User: Here is the target, subunit F of the A-type ATP synthase from a Candidatus Bathyarchaeota archaeon: MGKIAIVADQDTAMLFKLGGIRHTYAVRSQEEVEKVIKEIVEGGDFSVLILMERFAEVVQPLLTRMMKTQKYPIAITIPDRKGPIEKEVDPVFEIIKEALGVELKIKKKG

And here is the starting nanobody: QVQLVESGGGVVQTGDSLMLSCTVSGHTRSIYVVGWFRQTPRKQREFVAAIKWSSTSAIYGNSVKGRFTVSRDNAKNMVYLRMNSLKPEDTAVYFCAVNLRRILNWPQEEIYNYWGQGTQVTVSS

In silico complex, binder last:
Amino acid sequence: MGKIAIVADQDTAMLFKLGGIRHTYAVRSQEEVEKVIKEIVEGGDFSVLILMERFAEVVQPLLTRMMKTQKYPIAITIPDRKGPIEKEVDPVFEIIKEALGVELKIKKKG
Amino acid sequence: QVQLVESGGGVVQTGDSLMLSCTVSGHTRSIYVVGWFRQTPRKQREFVAAIKWSSTSAIYGNSVKGRFTVSRDNAKNMVYLRMNSLKPEDTAVYFCAVNLRRILNWPQEEIYNYWGQGTQVTVSS
Repeated sequence: MGKIAIVADQDTAMLFKLGGIRHTYAVRSQEEVEKVIKEIVEGGDFSVLILMERFAEVVQPLLTRMMKTQKYPIAITIPDRKGPIEKEVDPVFEIIKEALGVELKIKKKG
Repeated sequence: QVQLVESGGGVVQTGDSLMLSCTVSGHTRSIYVVGWFRQTPRKQREFVAAIKWSSTSAIYGNSVKGRFTVSRDNAKNMVYLRMNSLKPEDTAVYFCAVNLRRILNWPQEEIYNYWGQGTQVTVSS
């Protein structure tokens, strides 16, 4: 299994780090998001990339271009939140499990 | 569970326009993205376009960018693919598909949960 990364606001990134995700990236701007996404997609051995929904619109063109030549990571979004995420950890882990299932299908097709 | 039916295919001439429709039924509130794919006799399924169900956010495959437009009408549970400046290379069976998960890898057919049966588009020289 490859690594899991999360790109989020500082509070959300911290909560996931405390929850055991080793590769958390706190970002504040579109430029930071794009830089971090490029690093994760191009340089890392990541199977899953998690990001806040509000970043998805900004990075969709970048992801589409980069994913022409590679199938990983599987990029998933979580809803933007105003409060603590710890009550919602189980739904997020279910999303990660689904993404890993899609990853396995992609590996079989080569 | 979601059901999809494509319509609007046919035989047209190079340079013509055509609009395909995808009628979506069932549990449509869980849809995240609707995608259009096409398959030629060479058996490779190619990504054409995708649109987010809740917004106008759309992406296009390189071979159709600037010529095709994807749109939606959620009140009618319809997604449309308007195809302009058609070329013989656009000849294919066109499928619509839905992704129910918040996955952003929209060109990858493996993320789509449900597929229509397809509609044939043939572009004559």

How does it sit?

Model: Mostly through CDR3. Numbering each chain sequentially, binder R102 to N105 run along the target's strand around A75 and T77, with L104 tucked between that strand and a helix. Binder Y32, K52 and R102 meet target E53, while I59 in CDR2 rests on target T64. All structures and binding outcomes here are computed, with no experimental support.

User: What does L104S do?

Model: It is predicted to bind far worse. Leucine fills a hydrophobic pocket formed by target L51, A56, L63, A75 and T77. Serine is probably too small and polar to replace it, and no reliable binding arrangement emerges.

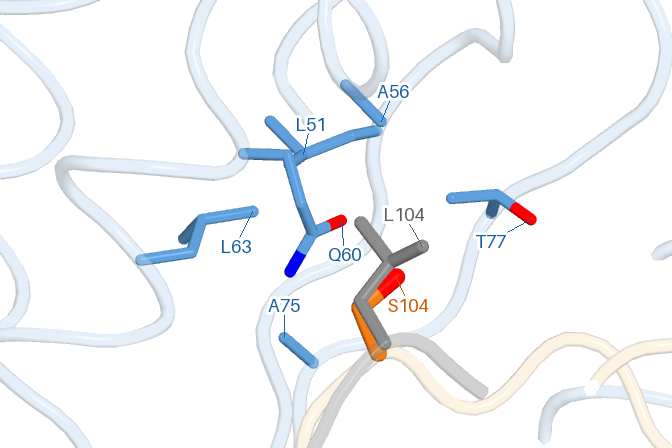
L104S beside target L51, A56 and L63, with the old side chain gray, the new one orange and target residues blue. The close-ups each come from a single predicted structure, whose polar contacts are dashed; a bond that most other predictions lack is treated as absent in the text.

User: And L104V?

Model: This design also ranks far lower. Valine keeps the backbone hydrogen bond and packing with target A75 but loses the rest of the pocket, suggesting that hydrophobicity alone is insufficient.

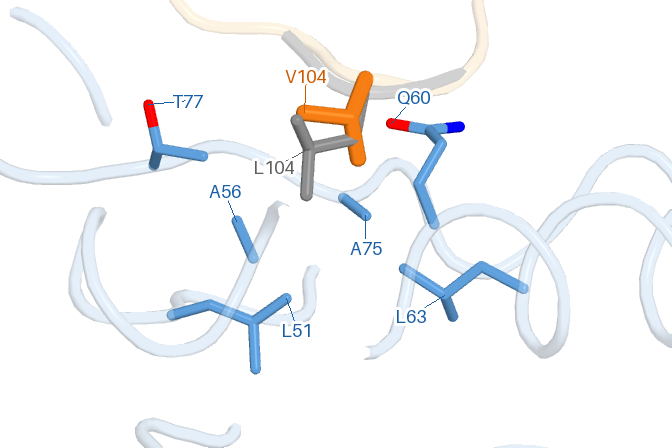
L104V with target L51, L63 and A75.

User: What about I59N in CDR2?

Model: I59N is predicted to improve binding and becomes the template, the design that further mutations build on. Isoleucine only leans on target T64, whereas asparagine hydrogen-bonds to it and also touches Q60 and P61. This helix face seems to suit a polar partner. Binder N105 and P107 also gain contact with target M67.

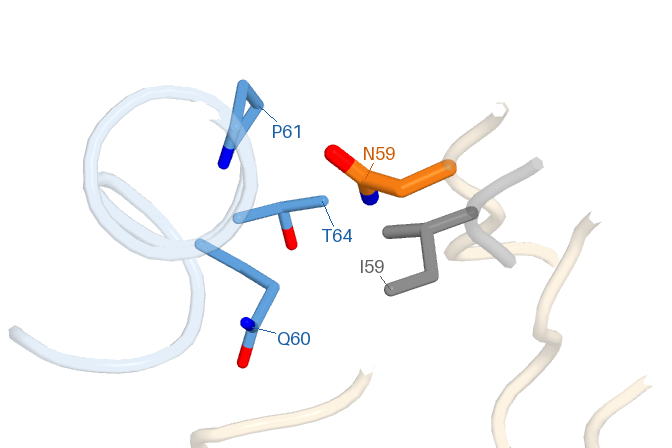
I59N with target Q60, P61 and T64.

User: How does N105S fare in CDR3?

Model: It is predicted to be strongly deleterious. Asparagine hydrogen-bonds to the backbone of target P73 and A75 and lies against M67 and I74. Serine only grazes the strand, apparently unable to reproduce those bonds.

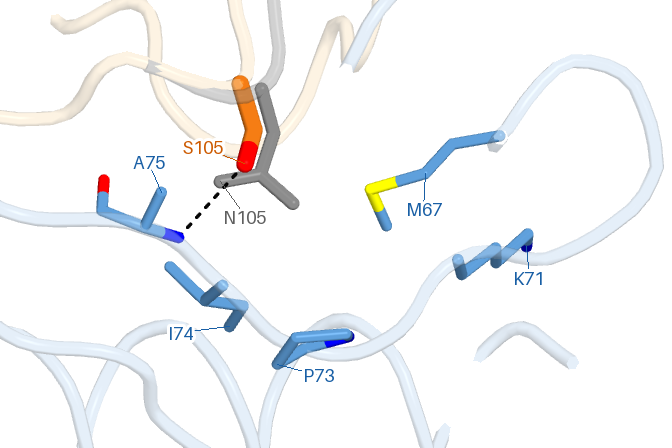
N105S with target P73, I74 and A75.

User: And N105Y?

Model: It ranks far below the template. Tyrosine settles against target L63, T64 and M67, bonding to the M67 backbone. Both asparagine bonds to the strand disappear, and the new contacts do not seem to compensate.

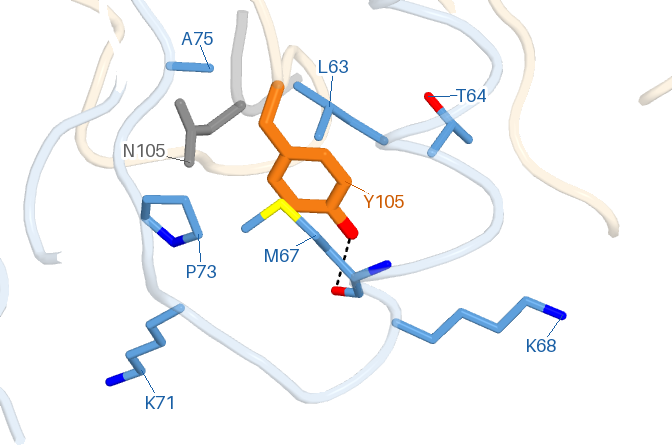
N105Y with target L63, T64, M67 and A75.

User: What happens with R101D?

Model: The mutation is predicted to stabilize the complex, so it joins I59N in the template. Arginine touches target E98 and V102 but sits near the positive K105. Aspartate keeps the V102 contact and plausibly relieves that repulsion. Binder Y112 also gains a backbone hydrogen bond with target K109, although K52 loses its salt bridge to target E57.

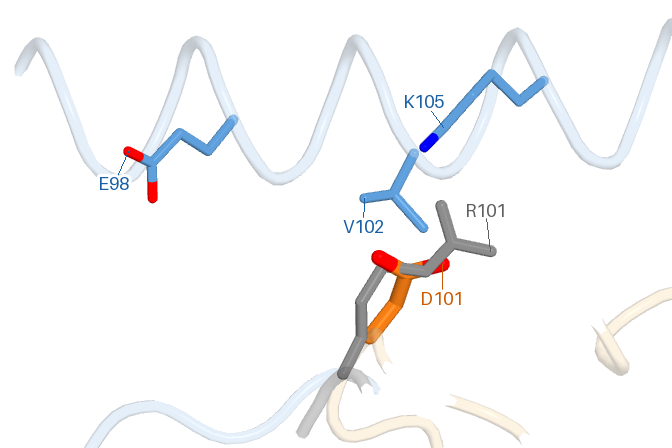
R101D with target E98, V102 and K105.

User: What does N105K do on this template?

Model: It is predicted to impair binding severely. Lysine bonds to the backbone of target M67 in place of P73 and A75, and binder Q108 and E110 lose their bonds to target K71. The long side chain likely unsettles the loop.

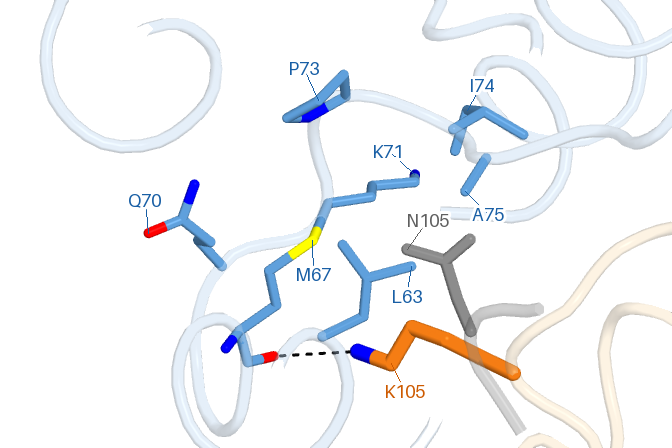
N105K with target M67, K71, P73 and A75.

User: And N105E?

Model: That design is predicted to bind much worse too. Glutamate retains contact with target I74 and a bond to the A75 backbone, but loses P73. All four replacements lack the P73 bond, which suggests that asparagine's short amide is valuable for bridging both backbone sites.

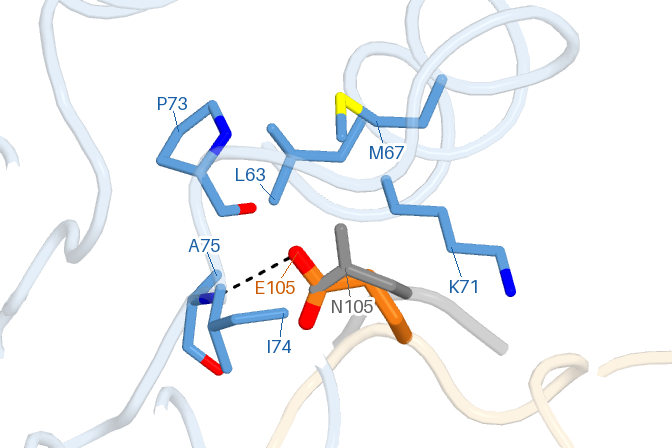
N105E with target P73, I74 and A75.

User: Back in CDR2, what about N59T?

Model: It is predicted to be neutral, so N59 stays. In the current template, asparagine simply rests against target Q60. Threonine hydrogen-bonds to that residue, with no evident advantage.

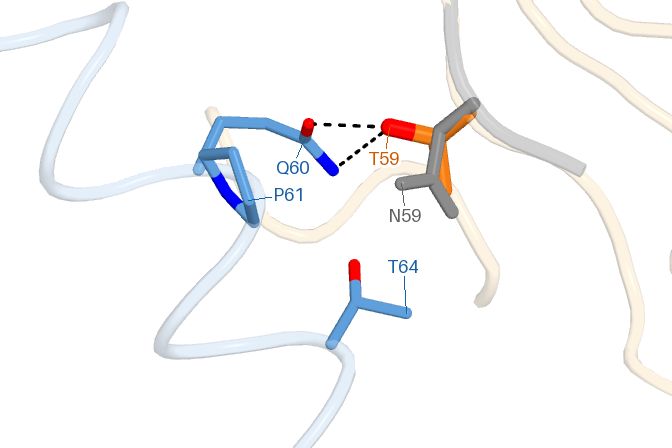
N59T with target Q60, P61 and T64.

User: And N59D?

Model: It ranks about level with the template and is not kept. Aspartate trades the contact with target Q60 for a hydrogen bond to T64, while binder Y60 and N62 gain bonds to target K68. This position appears to accept several small polar residues.

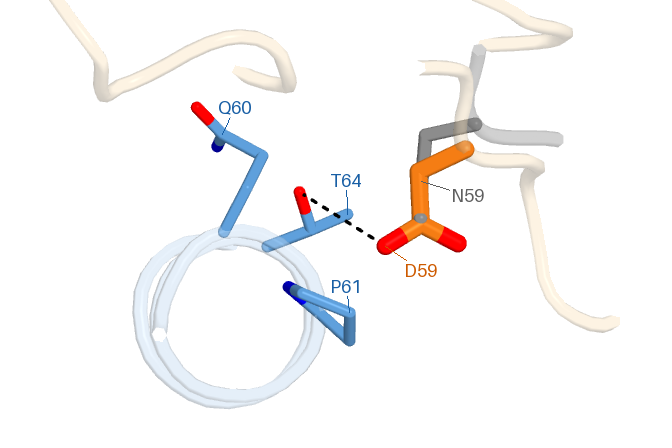
N59D with target Q60, P61 and T64.

User: How does S57F do?

Model: S57F ranks higher and enters the template. Serine scarcely reaches target E57, while phenylalanine lies across E57, Q60 and P61, and binder N59 now hydrogen-bonds to Q60. The ring probably helps by covering helix surface that serine leaves open.

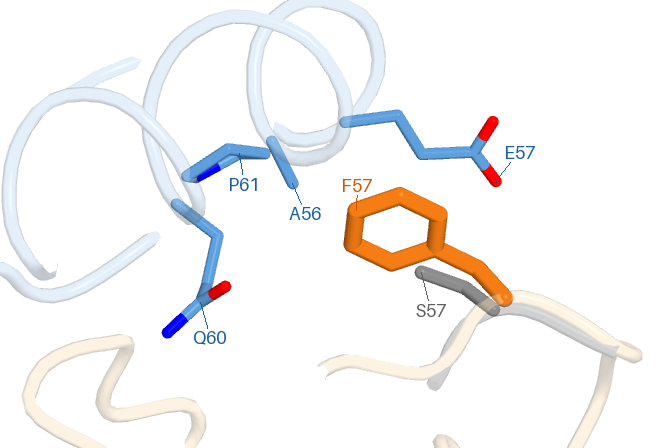
S57F with target E57, Q60 and P61.

User: What about L104F?

Model: It is predicted to destabilize the complex greatly. The ring touches target E57, L63 and A75, among others, but gives up leucine's contacts with L51 and V59 and its backbone hydrogen bond with Q60. Binder W106 also leaves target Q60. The pocket seems sensitive to shape as well as size.

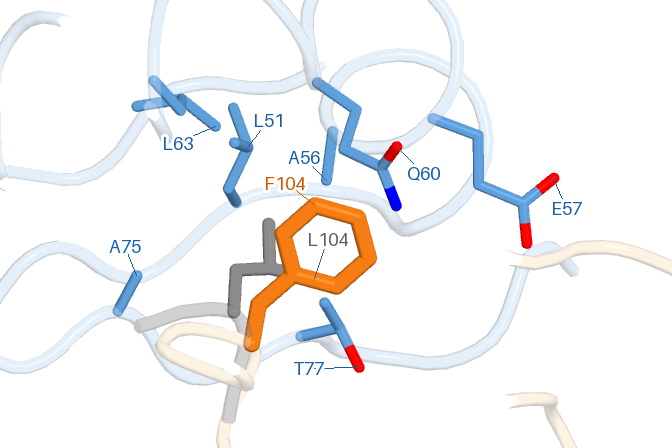
L104F with target L51, A56, Q60 and L63.

User: And E110Q, further along CDR3?

Model: Predicted binding is essentially unchanged, and the template keeps E110. Glutamine gives up the salt bridge to target K71, touches I106 and preserves the backbone hydrogen bond with K109. The salt bridge therefore looks dispensable, or is offset by the new contact.

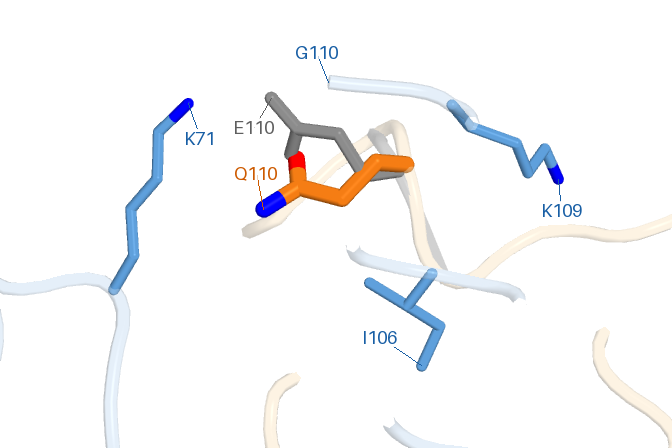
E110Q with target K71, I106 and K109.

User: What does Y32E do in CDR1?

Model: It is predicted to bind worse. Tyrosine lies against target E53 and hydrogen-bonds to it, while glutamate finds no lasting partner. Binder R102 also loses its salt bridge to E53, so the tyrosine may help organize this patch.

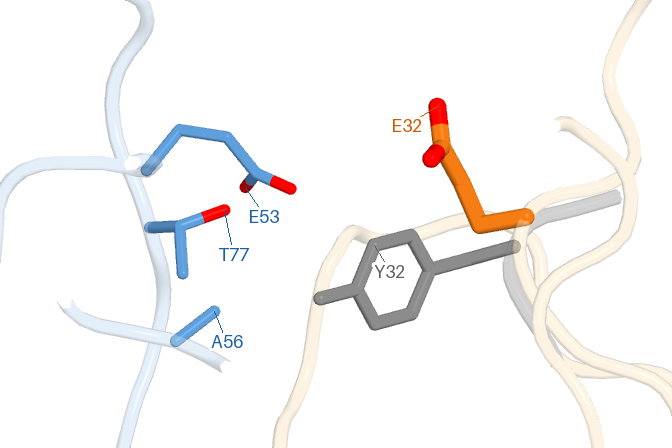
Y32E with target E53, A56 and T77.

User: And the opposite charge, Y32R?

Model: It ranks much lower. Despite the nearby acidic target E53, arginine makes no stable contact either, and binder F57 loses target P61. Since both charges fall short, tyrosine's ring and hydroxyl probably matter more than charge, though the contacts do not explain why arginine costs more.

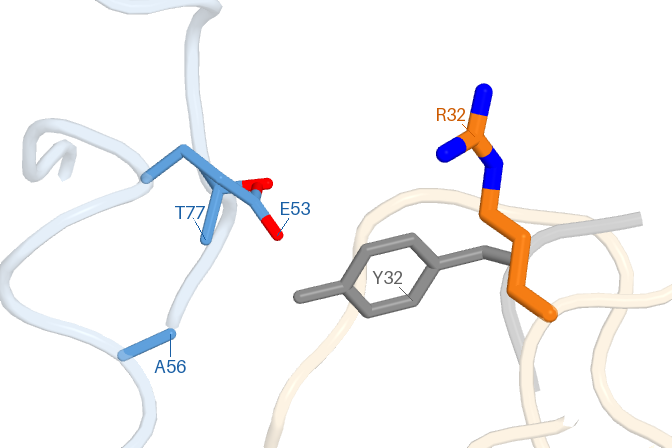
Y32R with target E53, A56 and T77.

User: How does L104E fare?

Model: It is predicted to impair binding. Glutamate keeps target A56, T77 and the backbone bond with A75, but loses L51, V59 and Q60. Like the other replacements, it seems unable to fill the pocket as leucine does. Its milder penalty has no clear explanation in the contacts.

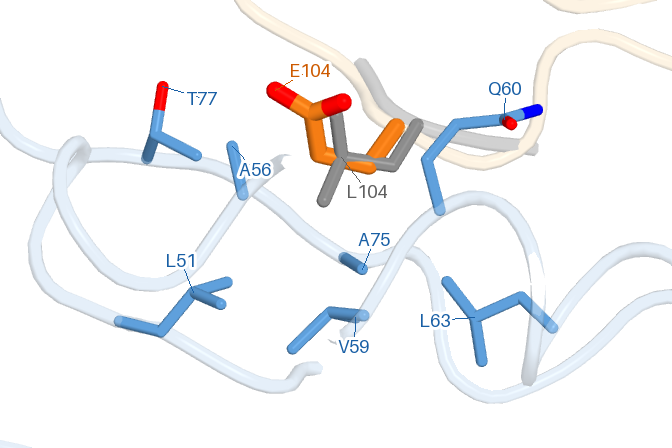
L104E with target L51, A56, V59 and T77.

User: What about R102D?

Model: The mutation is predicted to be deleterious. Aspartate preserves backbone pairing with target T77, but loses P79 and replaces the salt bridge to E53 with two neighboring negative charges. Binder Y32 loses E53 as well. Repulsion is the likely cause.

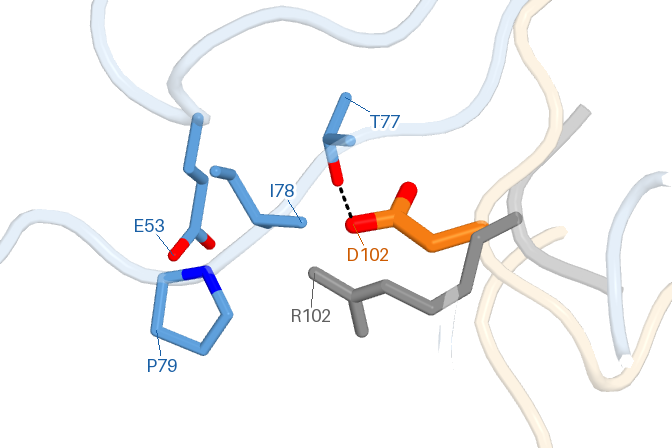
R102D with target E53, T77 and P79.

User: Which design is best overall?

Model: The one carrying I59N, R101D and S57F. It ranks far above the start and has a confidently predicted interface, in which binder D101 forms a salt bridge with target K105.

Its sequence is: QVQLVESGGGVVQTGDSLMLSCTVSGHTRSIYVVGWFRQTPRKQREFVAAIKWSSTFANYGNSVKGRFTVSRDNAKNMVYLRMNSLKPEDTAVYFCAVNLDRILNWPQEEIYNYWGQGTQVTVSS

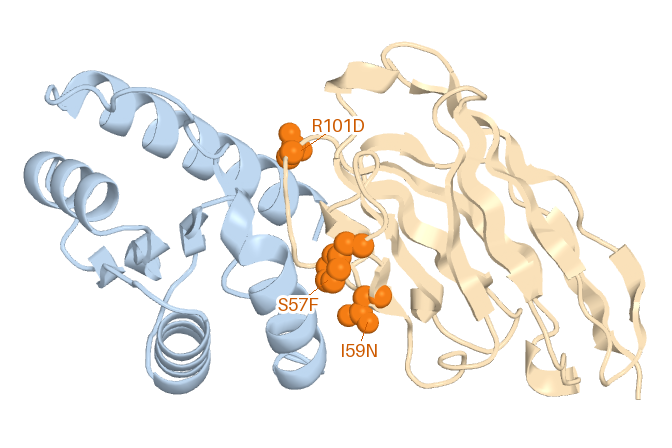
The final complex, with the target pale blue, the binder pale orange and side chains that differ from the start as orange spheres.

User: So what does this target want from a binder?

Model: The predictions favor a CDR3 that pairs with the target's strand at A75 and T77. They favor leucine at binder position 104, filling the pocket by target L51, A56 and V59, and asparagine at 105, bridging the backbone of target P73 and A75. Target E53 is best met by the binder's tyrosine at 32 and arginine at 102, and target K105 by aspartate at 101. Along the target helix around Q60 and P61, they favor phenylalanine at binder position 57 and a small polar residue at 59, while 110 tolerates glutamate or glutamine.

They disfavor smaller, aromatic or acidic replacements for binder L104, substitutions at N105, charged residues at 32, and like charges facing target E53 or K105.